User: A lone tyrosine is the only aromatic residue at this site on the DUF4399 domain-containing protein, amid charged side chains, threonines and prolines. The binder is an antibody Fv, with each chain numbered sequentially.

Target: MHVMGRIGFMGLGIALSGALAGAPVFAEDKSADKPPIEDGSKIMITSPKDGEEVDDSFELKYELTKGSQATHAHVYVDGQYQKGFSGELKGLSKGDHRITVKGATKDHDLVTAAHTITVEVE

Starting Fv: VH: EVQLVESGGGLVQPGGSLRLSCAASGFSVYKYAMHWVRQAPGKGLEWVASIDLFVSLTYYADSVKGRFTISADTSKNTAYLQMNSLRAEDTAVYYCARDTGNYGSARGSHFDYWGQGTLVTVSS VL: DIQMTQSPSSLSASVGDRVTITCRASQDRRYSLAWYQQKPGKAPKLLIYSTDKLQSGVPSRFSGSRSGTDFTLTISSLQPEDFATYYCQQSSSNGTITTFGQGTKVEIK

In silico complex, binder last:
Amino acid sequence: MHVMGRIGFMGLGIALSGALAGAPVFAEDKSADKPPIEDGSKIMITSPKDGEEVDDSFELKYELTKGSQATHAHVYVDGQYQKGFSGELKGLSKGDHRITVKGATKDHDLVTAAHTITVEVE
Amino acid sequence: EVQLVESGGGLVQPGGSLRLSCAASGFSVYKYAMHWVRQAPGKGLEWVASIDLFVSLTYYADSVKGRFTISADTSKNTAYLQMNSLRAEDTAVYYCARDTGNYGSARGSHFDYWGQGTLVTVSS
Amino acid sequence: DIQMTQSPSSLSASVGDRVTITCRASQDRRYSLAWYQQKPGKAPKLLIYSTDKLQSGVPSRFSGSRSGTDFTLTISSLQPEDFATYYCQQSSSNGTITTFGQGTKVEIK
Repeated sequence: MHVMGRIGFMGLGIALSGALAGAPVFAEDKSADKPPIEDGSKIMITSPKDGEEVDDSFELKYELTKGSQATHAHVYVDGQYQKGFSGELKGLSKGDHRITVKGATKDHDLVTAAHTITVEVE
Repeated sequence: EVQLVESGGGLVQPGGSLRLSCAASGFSVYKYAMHWVRQAPGKGLEWVASIDLFVSLTYYADSVKGRFTISADTSKNTAYLQMNSLRAEDTAVYYCARDTGNYGSARGSHFDYWGQGTLVTVSS
Repeated sequence: DIQMTQSPSSLSASVGDRVTITCRASQDRRYSLAWYQQKPGKAPKLLIYSTDKLQSGVPSRFSGSRSGTDFTLTISSLQPEDFATYYCQQSSSNGTITTFGQGTKVEIK
């Protein structure tokens, strides 16, 4: 099951979950090969809290304060990009998982803004 | 071919500062977490610090928190360890090492490539 | 911090012997554990990762296993080149801390 969309627009006005222009299978993997752009953005994961116990399915909420270039965010679980993220993470195995939210430009280049938490999945 | 080359070691007095460098080739320090591990003469390995630029996280051993700062520069593909308020017990060979995991993986953090080490001696 | 207690601190063995080294974790959690070999004057070399996976280029006489919080490195038939110090290394599943055992020096004879 593929989850559509991107979460990353909540810090400035009405944020849109966006599909990346490169929604093709591997475009976003290539963007992770480049040095990130310093653009003044900030990301804060607001739910869950770092260290929180969660179910294997839970909502992930974050705020992106856009700098000069970021338009949306990418979500990673244990380093794996969550293509089609739409607000909920599902199907995580029991144990600790790292959740990272990282800002991205319209061209899918990553910016330095990121926030990582750890959750314990029950 | 993956290579890690440490530099910047030397003799320094207690309370002094020193900056170590770890020049990496064959991979990007943005994609792989980087680690500093030290070994005092005749002693075992002690993890010191880690940086994962992809997820913007740094980690430190309790013995160095507040005194050491790990950083990395993707344009130079180099990791650094800034060591301040040095003490005699910081005397060691300092190795940099690459994590086998990439993109900030939290699982299976193992060090598959190591540099040759650089000696730091803290003595009056 | 998670602590690893490695034993023995040293051992003497003959070529051909089966050698067993143990690391005990201070907590029963999901850990990734690795084993390293270090010869004098050299950087450590990764032998085993993820508890029981053999690193490329490492002889099959090396193996790793786990029972609860006890992790074991086994050398099934000790060779002259296995004369070294061995370290276990664990990291938490969230990657925040990594800890080495104190080391085991394996001496021939």

How should I read your answers?

Reply: All structures and outcomes here are computed, so treat them as plausible but unverified. Each round is compared with the parent sequence, the best design so far. The starting Fv has no reliably modelled pose.

User: Predict the consequence of VH L53E with VL R29Y and N94D for target engagement.

Reply: Probably weaker engagement. These mutations make CDR-H2, CDR-L1 and CDR-L3 more negative, but neither version docks convincingly, so contacts offer no explanation. The parent sequence stays.

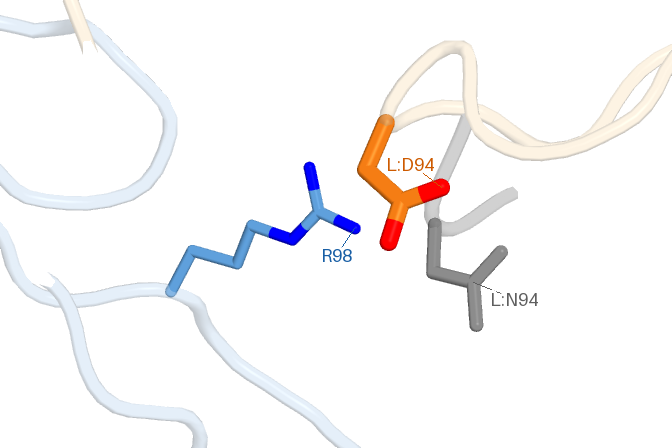
VL N94D near target Arg98, with the old binder overlaid on the new pose; old side chains are gray, new ones orange and target residues blue. Only one of the repeated predictions is pictured each time, with dashes for its possible hydrogen bonds; some don't hold up in repeat predictions, and the text doesn't count them.

User: What are VH Y30R, Y59F and Y103E likely to do to binding?

Reply: Likely diminish it. Each VH loop loses a tyrosine, and two of the replacements are charged. The pose remains uncertain and no single mutation can be blamed. None is kept.

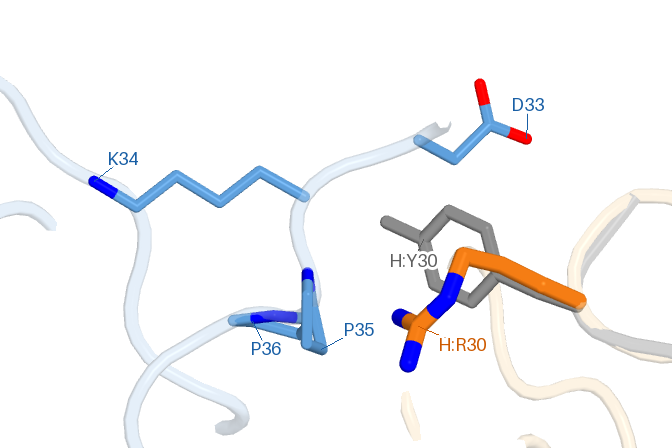
VH Y30R with target Asp33, Lys34, Pro35 and Pro36, the old binder overlaid on the new pose.

User: Do VH Y30W and R107H with VL N94G do anything to binding at all?

Reply: Not really, they're predicted to be about neutral, although a pose does emerge. VH Trp30 lies along target Ala32 to Pro36, VH His107 hydrogen-bonds to the target's Ala21 backbone, and VL Gly94 grazes target Arg98. These contacts bring no clear gain, so the parent sequence stands.

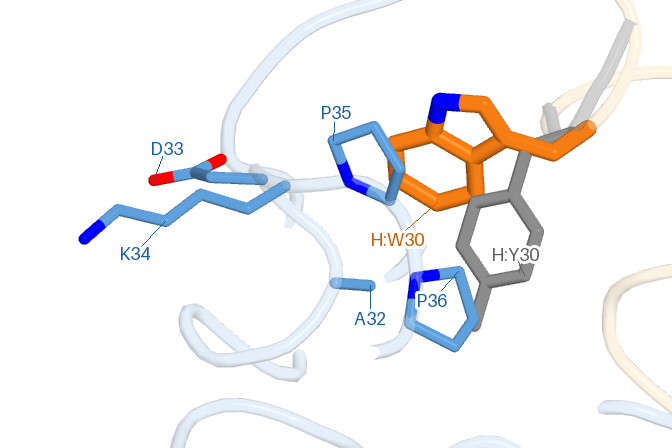
VH Y30W with target Ala32 through Pro36, the old binder overlaid on the new pose.

User: Predict the consequence of VH F54S for target engagement.

Reply: Probably weaker engagement. A small hydroxyl side chain replaces an aromatic ring in CDR-H2. Lost hydrophobic surface could be the cause, but neither pose is trustworthy enough to tell. Phenylalanine stays.

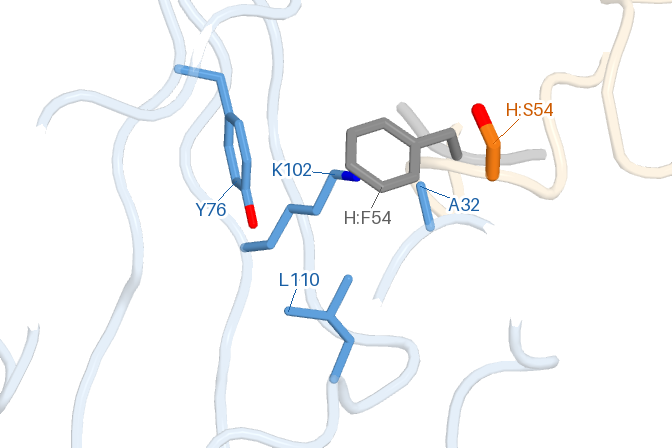
VH F54S with target Ala32, Tyr76, Lys102 and Leu110.

User: What's VH L57Y likely to do to binding?

Reply: Likely diminish it. Tyrosine is bulkier and more polar than this CDR-H2 leucine, but with no settled pose for either, the reason is unclear. Leucine is retained.

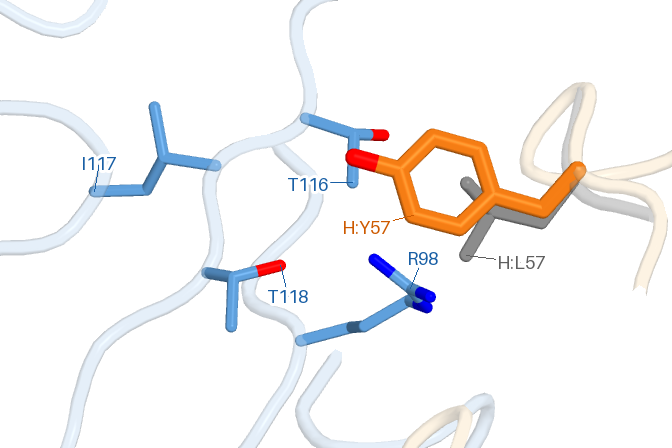
VH L57Y with target Arg98, Thr116, Ile117 and Thr118, the old binder overlaid on the new pose.

User: Does VH F54D do anything to binding at all?

Reply: Yes, it's expected to weaken it. Aspartate could in principle pair with a target lysine, yet no dependable pose appears. Like serine, it removes the ring, and it too is dropped.

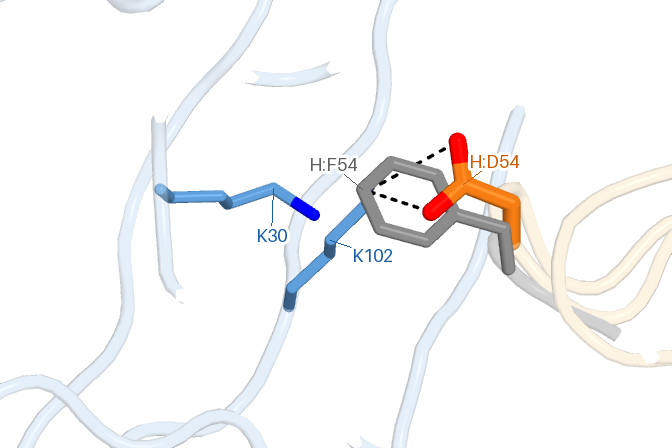
VH F54D with target Lys30 and Lys102, the old binder overlaid on the new pose.

User: Predict the consequence of VH Y30W, T58I and G104A for target engagement.

Reply: Probably much stronger engagement, now with a defined pose. In CDR-H1, Trp30 rests against target Lys30, Lys34, Pro35 and Pro36, whose proline rings and lysine stems suit a broad indole. In CDR-H3, Ala104 meets target Phe26, while CDR-H2 Ile58 makes no lasting contact. Tryptophan also featured in a neutral round, so the credit belongs to the combination. All three enter the parent sequence.

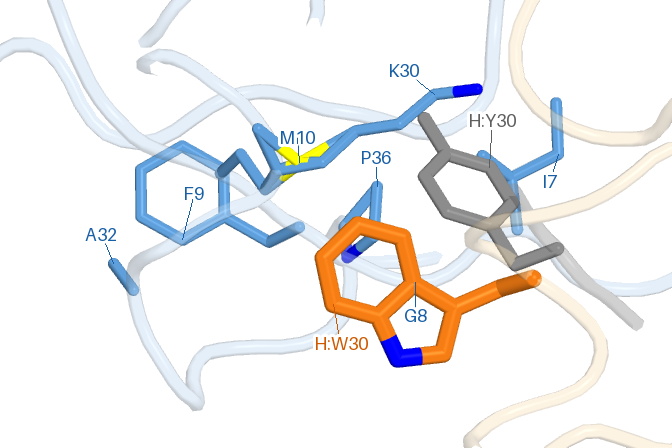
VH Y30W with target Ile7 through Met10, Lys30, Ala32 and Pro36.

User: What's VH F54Y likely to do to binding?

Reply: Likely diminish it sharply. VH Phe54 nestles among target Phe26, Lys30, Lys102 and Leu110, and its backbone hydrogen-bonds to Lys102. With tyrosine, the pose becomes unreliable. The extra hydroxyl may be too large or too polar for that spot, so it is rejected.

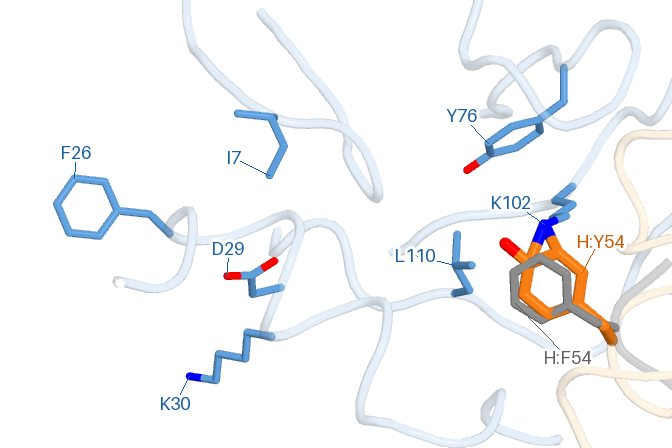
VH F54Y with target Ile7, Phe26, Asp29, Lys30, Tyr76, Lys102 and Leu110.

User: Does VH W30M do anything to binding at all?

Reply: Yes, it's predicted to weaken it greatly. VH Trp30 covers target Lys30, Lys34, Pro35 and Pro36, whereas methionine leaves no credible pose. A thin, flexible side chain presumably cannot replace the broad indole face. Tryptophan stays.

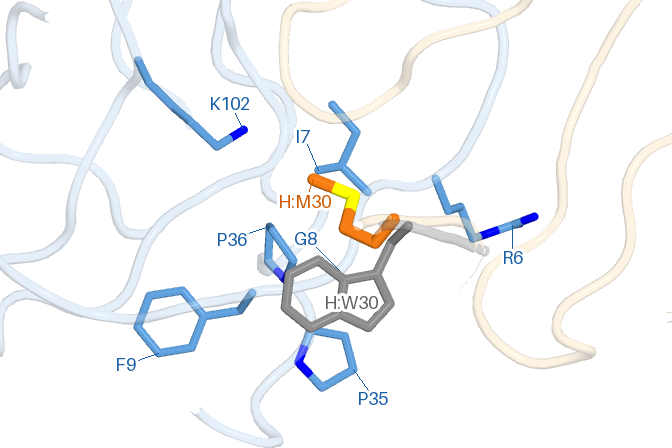
VH W30M with target Arg6 through Phe9, Pro35, Pro36 and Lys102, the variant overlaid on the earlier pose.

User: Predict the consequence of VH R107H for target engagement.

Reply: Probably stronger engagement. Neither residue at this CDR-H3 position holds a steady contact with the target, though VH Phe54 gains packing against target Asp29. The effect may be indirect, through loop shape or reduced positive charge. His107 joins the parent sequence.

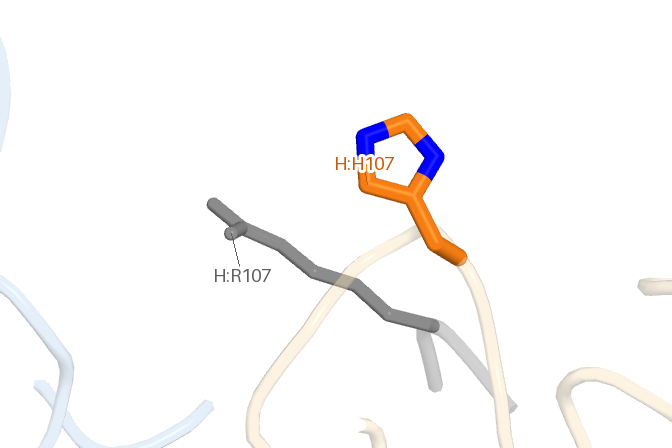
VH R107H, with no target residue near enough to draw.

User: What's VH L57E likely to do to binding?

Reply: Likely diminish it. VH Leu57 leans on target Thr116, while glutamate instead forms a salt bridge with target Arg98. The pose shifts: VH Trp30 reaches target Ala32 and VH Phe54 reaches target Tyr76, but VH Trp30 and Lys31 lose contacts with target Lys30. The ion pair apparently cannot repay the loss of leucine's fit, so leucine remains.

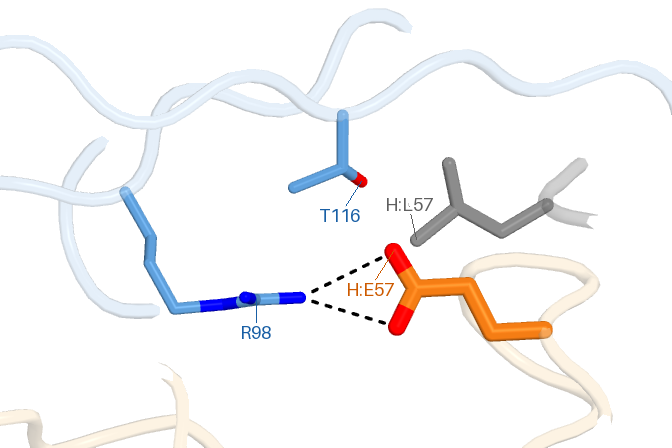
VH L57E with target Arg98 and Thr116.

User: Does VH F54Y do anything to binding at all, now that VH His107 is present?

Reply: Yes, it's again expected to weaken it severely. VH Phe54 here touches target Phe26, Asp29, Lys30, Pro36, Lys102 and Leu110, keeping its backbone hydrogen bond. Tyrosine once more unsettles the pose, suggesting little tolerance for a hydroxyl. The parent sequence is unchanged.

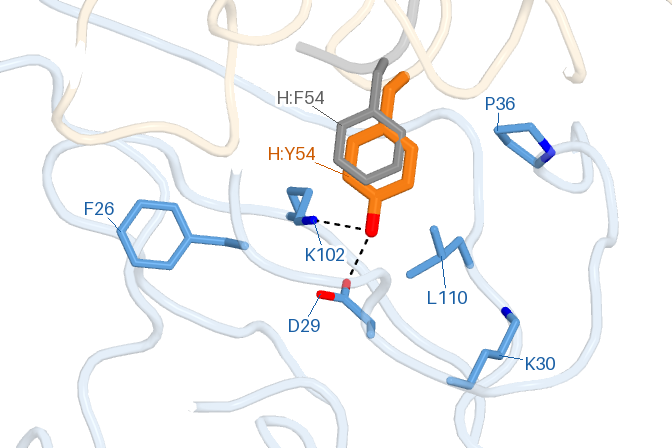
VH F54Y with target Phe26, Asp29, Lys30, Pro36, Lys102 and Leu110.

User: Predict the consequence of VH F54L and L57F with VL T96D for target engagement.

Reply: Probably much weaker engagement. In the parent sequence, VH Phe54 sits against target Lys102, Leu110 and their neighbours, VH Leu57 meets target Thr116, and VL Thr96 brushes target Arg98. The variant has no reliable pose. Losing the ring at VH 54 is a plausible cause, but the three mutations cannot be separated. All are discarded.

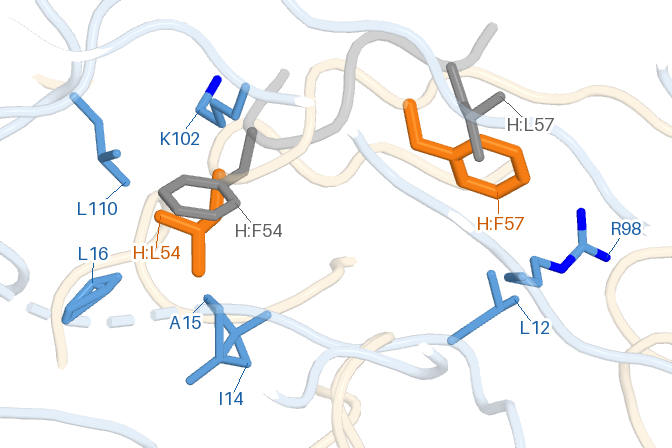
VH F54L and L57F with target Leu12, Ile14, Ala15, Leu16, Arg98, Lys102 and Leu110.

User: What are VH K31W and N102Y with VL N94L likely to do to binding?

Reply: Likely diminish it greatly. VH Lys31 forms a salt bridge with target Asp33 and both packs against and hydrogen-bonds to target Lys30. VL Asn94 lies against target Asp96, and VH Asn102 has no stable contact. The larger, less polar replacements leave the docking uncertain. The missing salt bridge may contribute, though this round doesn't isolate it. Nothing carries forward.

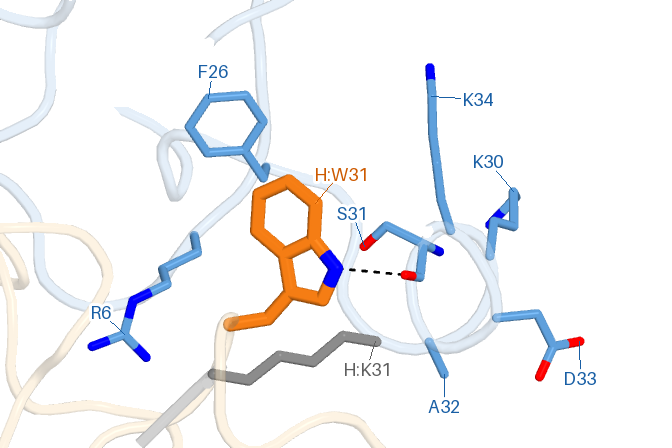
VH K31W with target Arg6, Phe26 and Lys30 through Lys34.

User: Does VH V55A do anything to binding at all?

Reply: Yes, it's predicted to strengthen it. In CDR-H2, alanine gives up valine's packing against target Phe26 and Thr100 but keeps the backbone hydrogen bond to target Thr116. The pose shifts, so VH Phe54 gains target Tyr76 and VL Ser93 hydrogen-bonds to target Asp96, while VH Trp30 and Lys31 let go of target Lys30. The smaller side chain may let the loop seat better against the target's strands. Ala55 enters the parent sequence.

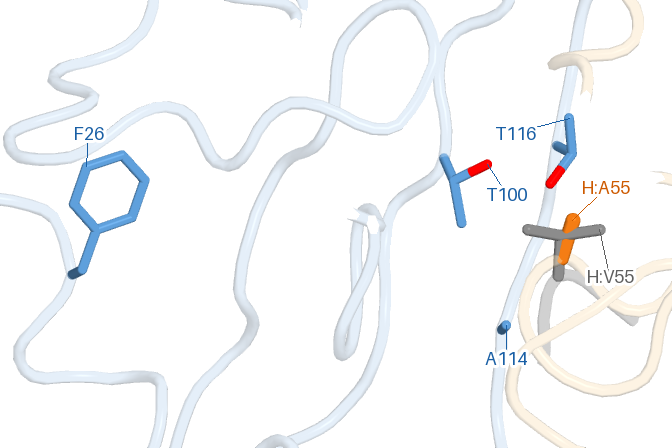
VH V55A with target Phe26, Thr100, Ala114 and Thr116.

User: Predict the consequence of VH A104G for target engagement.

Reply: Probably no real change in engagement. VH Ala104 only skims target Asp78, and after a shift in pose, glycine only skims target Arg98. The methyl group seems to matter little in this background. The parent sequence keeps alanine.

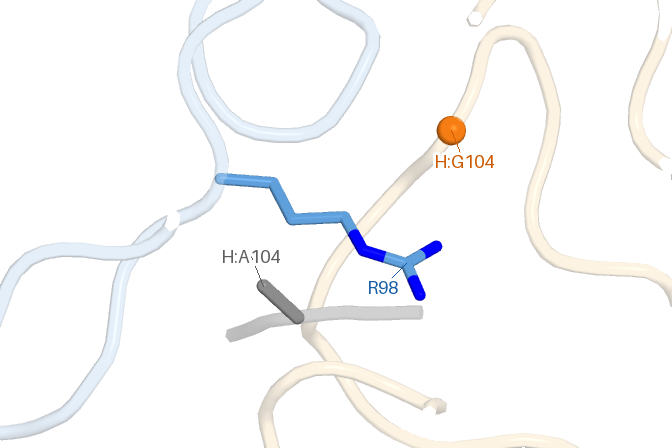
VH A104G near target Arg98, the old binder overlaid on the new pose.

User: What's VH K31E likely to do to binding?

Reply: Likely diminish it drastically. The salt bridge from VH Lys31 to target Asp33 gives way to two negative charges close together, and the pose moves. Repulsion replacing attraction is the natural inference. Lysine stays.

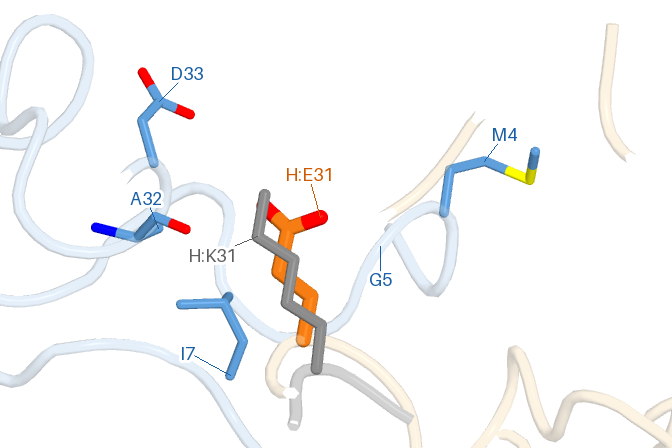
VH K31E with target Met4, Gly5, Ile7, Ala32 and Asp33.

User: Which design comes out best?

Reply: The one carrying VH Y30W, V55A, T58I, G104A and R107H, with VL unchanged. It has a confidently modelled interface and is predicted to bind far better than the start.

Final Fv: VH: EVQLVESGGGLVQPGGSLRLSCAASGFSVWKYAMHWVRQAPGKGLEWVASIDLFASLIYYADSVKGRFTISADTSKNTAYLQMNSLRAEDTAVYYCARDTGNYASAHGSHFDYWGQGTLVTVSS VL: DIQMTQSPSSLSASVGDRVTITCRASQDRRYSLAWYQQKPGKAPKLLIYSTDKLQSGVPSRFSGSRSGTDFTLTISSLQPEDFATYYCQQSSSNGTITTFGQGTKVEIK

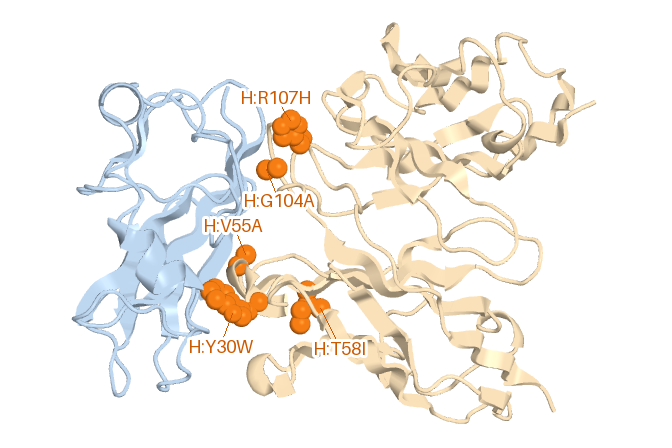
The final complex, with the target pale blue, the binder pale orange and side chains that differ from the start as orange spheres.

User: What does this target want from a binder?

Reply: The predictions favor an interface led by CDR-H1 and CDR-H2. VH 30 suits tryptophan, spread over target Ala32, Lys34, Pro35 and Pro36, and VH 31 suits a positive charge facing target Asp33. VH 54 prefers phenylalanine against target Tyr76, Lys102 and Leu110. VH 55 does better small, with its backbone bonded to target Thr116, and VH 57 favors leucine against target Arg98 and Thr116. Histidine is preferred to arginine at VH 107, despite making no steady contact.

Around that core, VH Ser56 meets target Ala114 and VH framework Thr74 meets target Pro35. VL Arg30 hydrogen-bonds to the target's Lys94 backbone, VL Ser93 to target Asp96, and VL Asn94 rests on target Thr118, though none of these is tested alone.

The predictions argue against methionine at VH 30, a negative charge at VH 31, tyrosine or small polar residues at VH 54, and tyrosine or glutamate at VH 57, even when glutamate gains a salt bridge.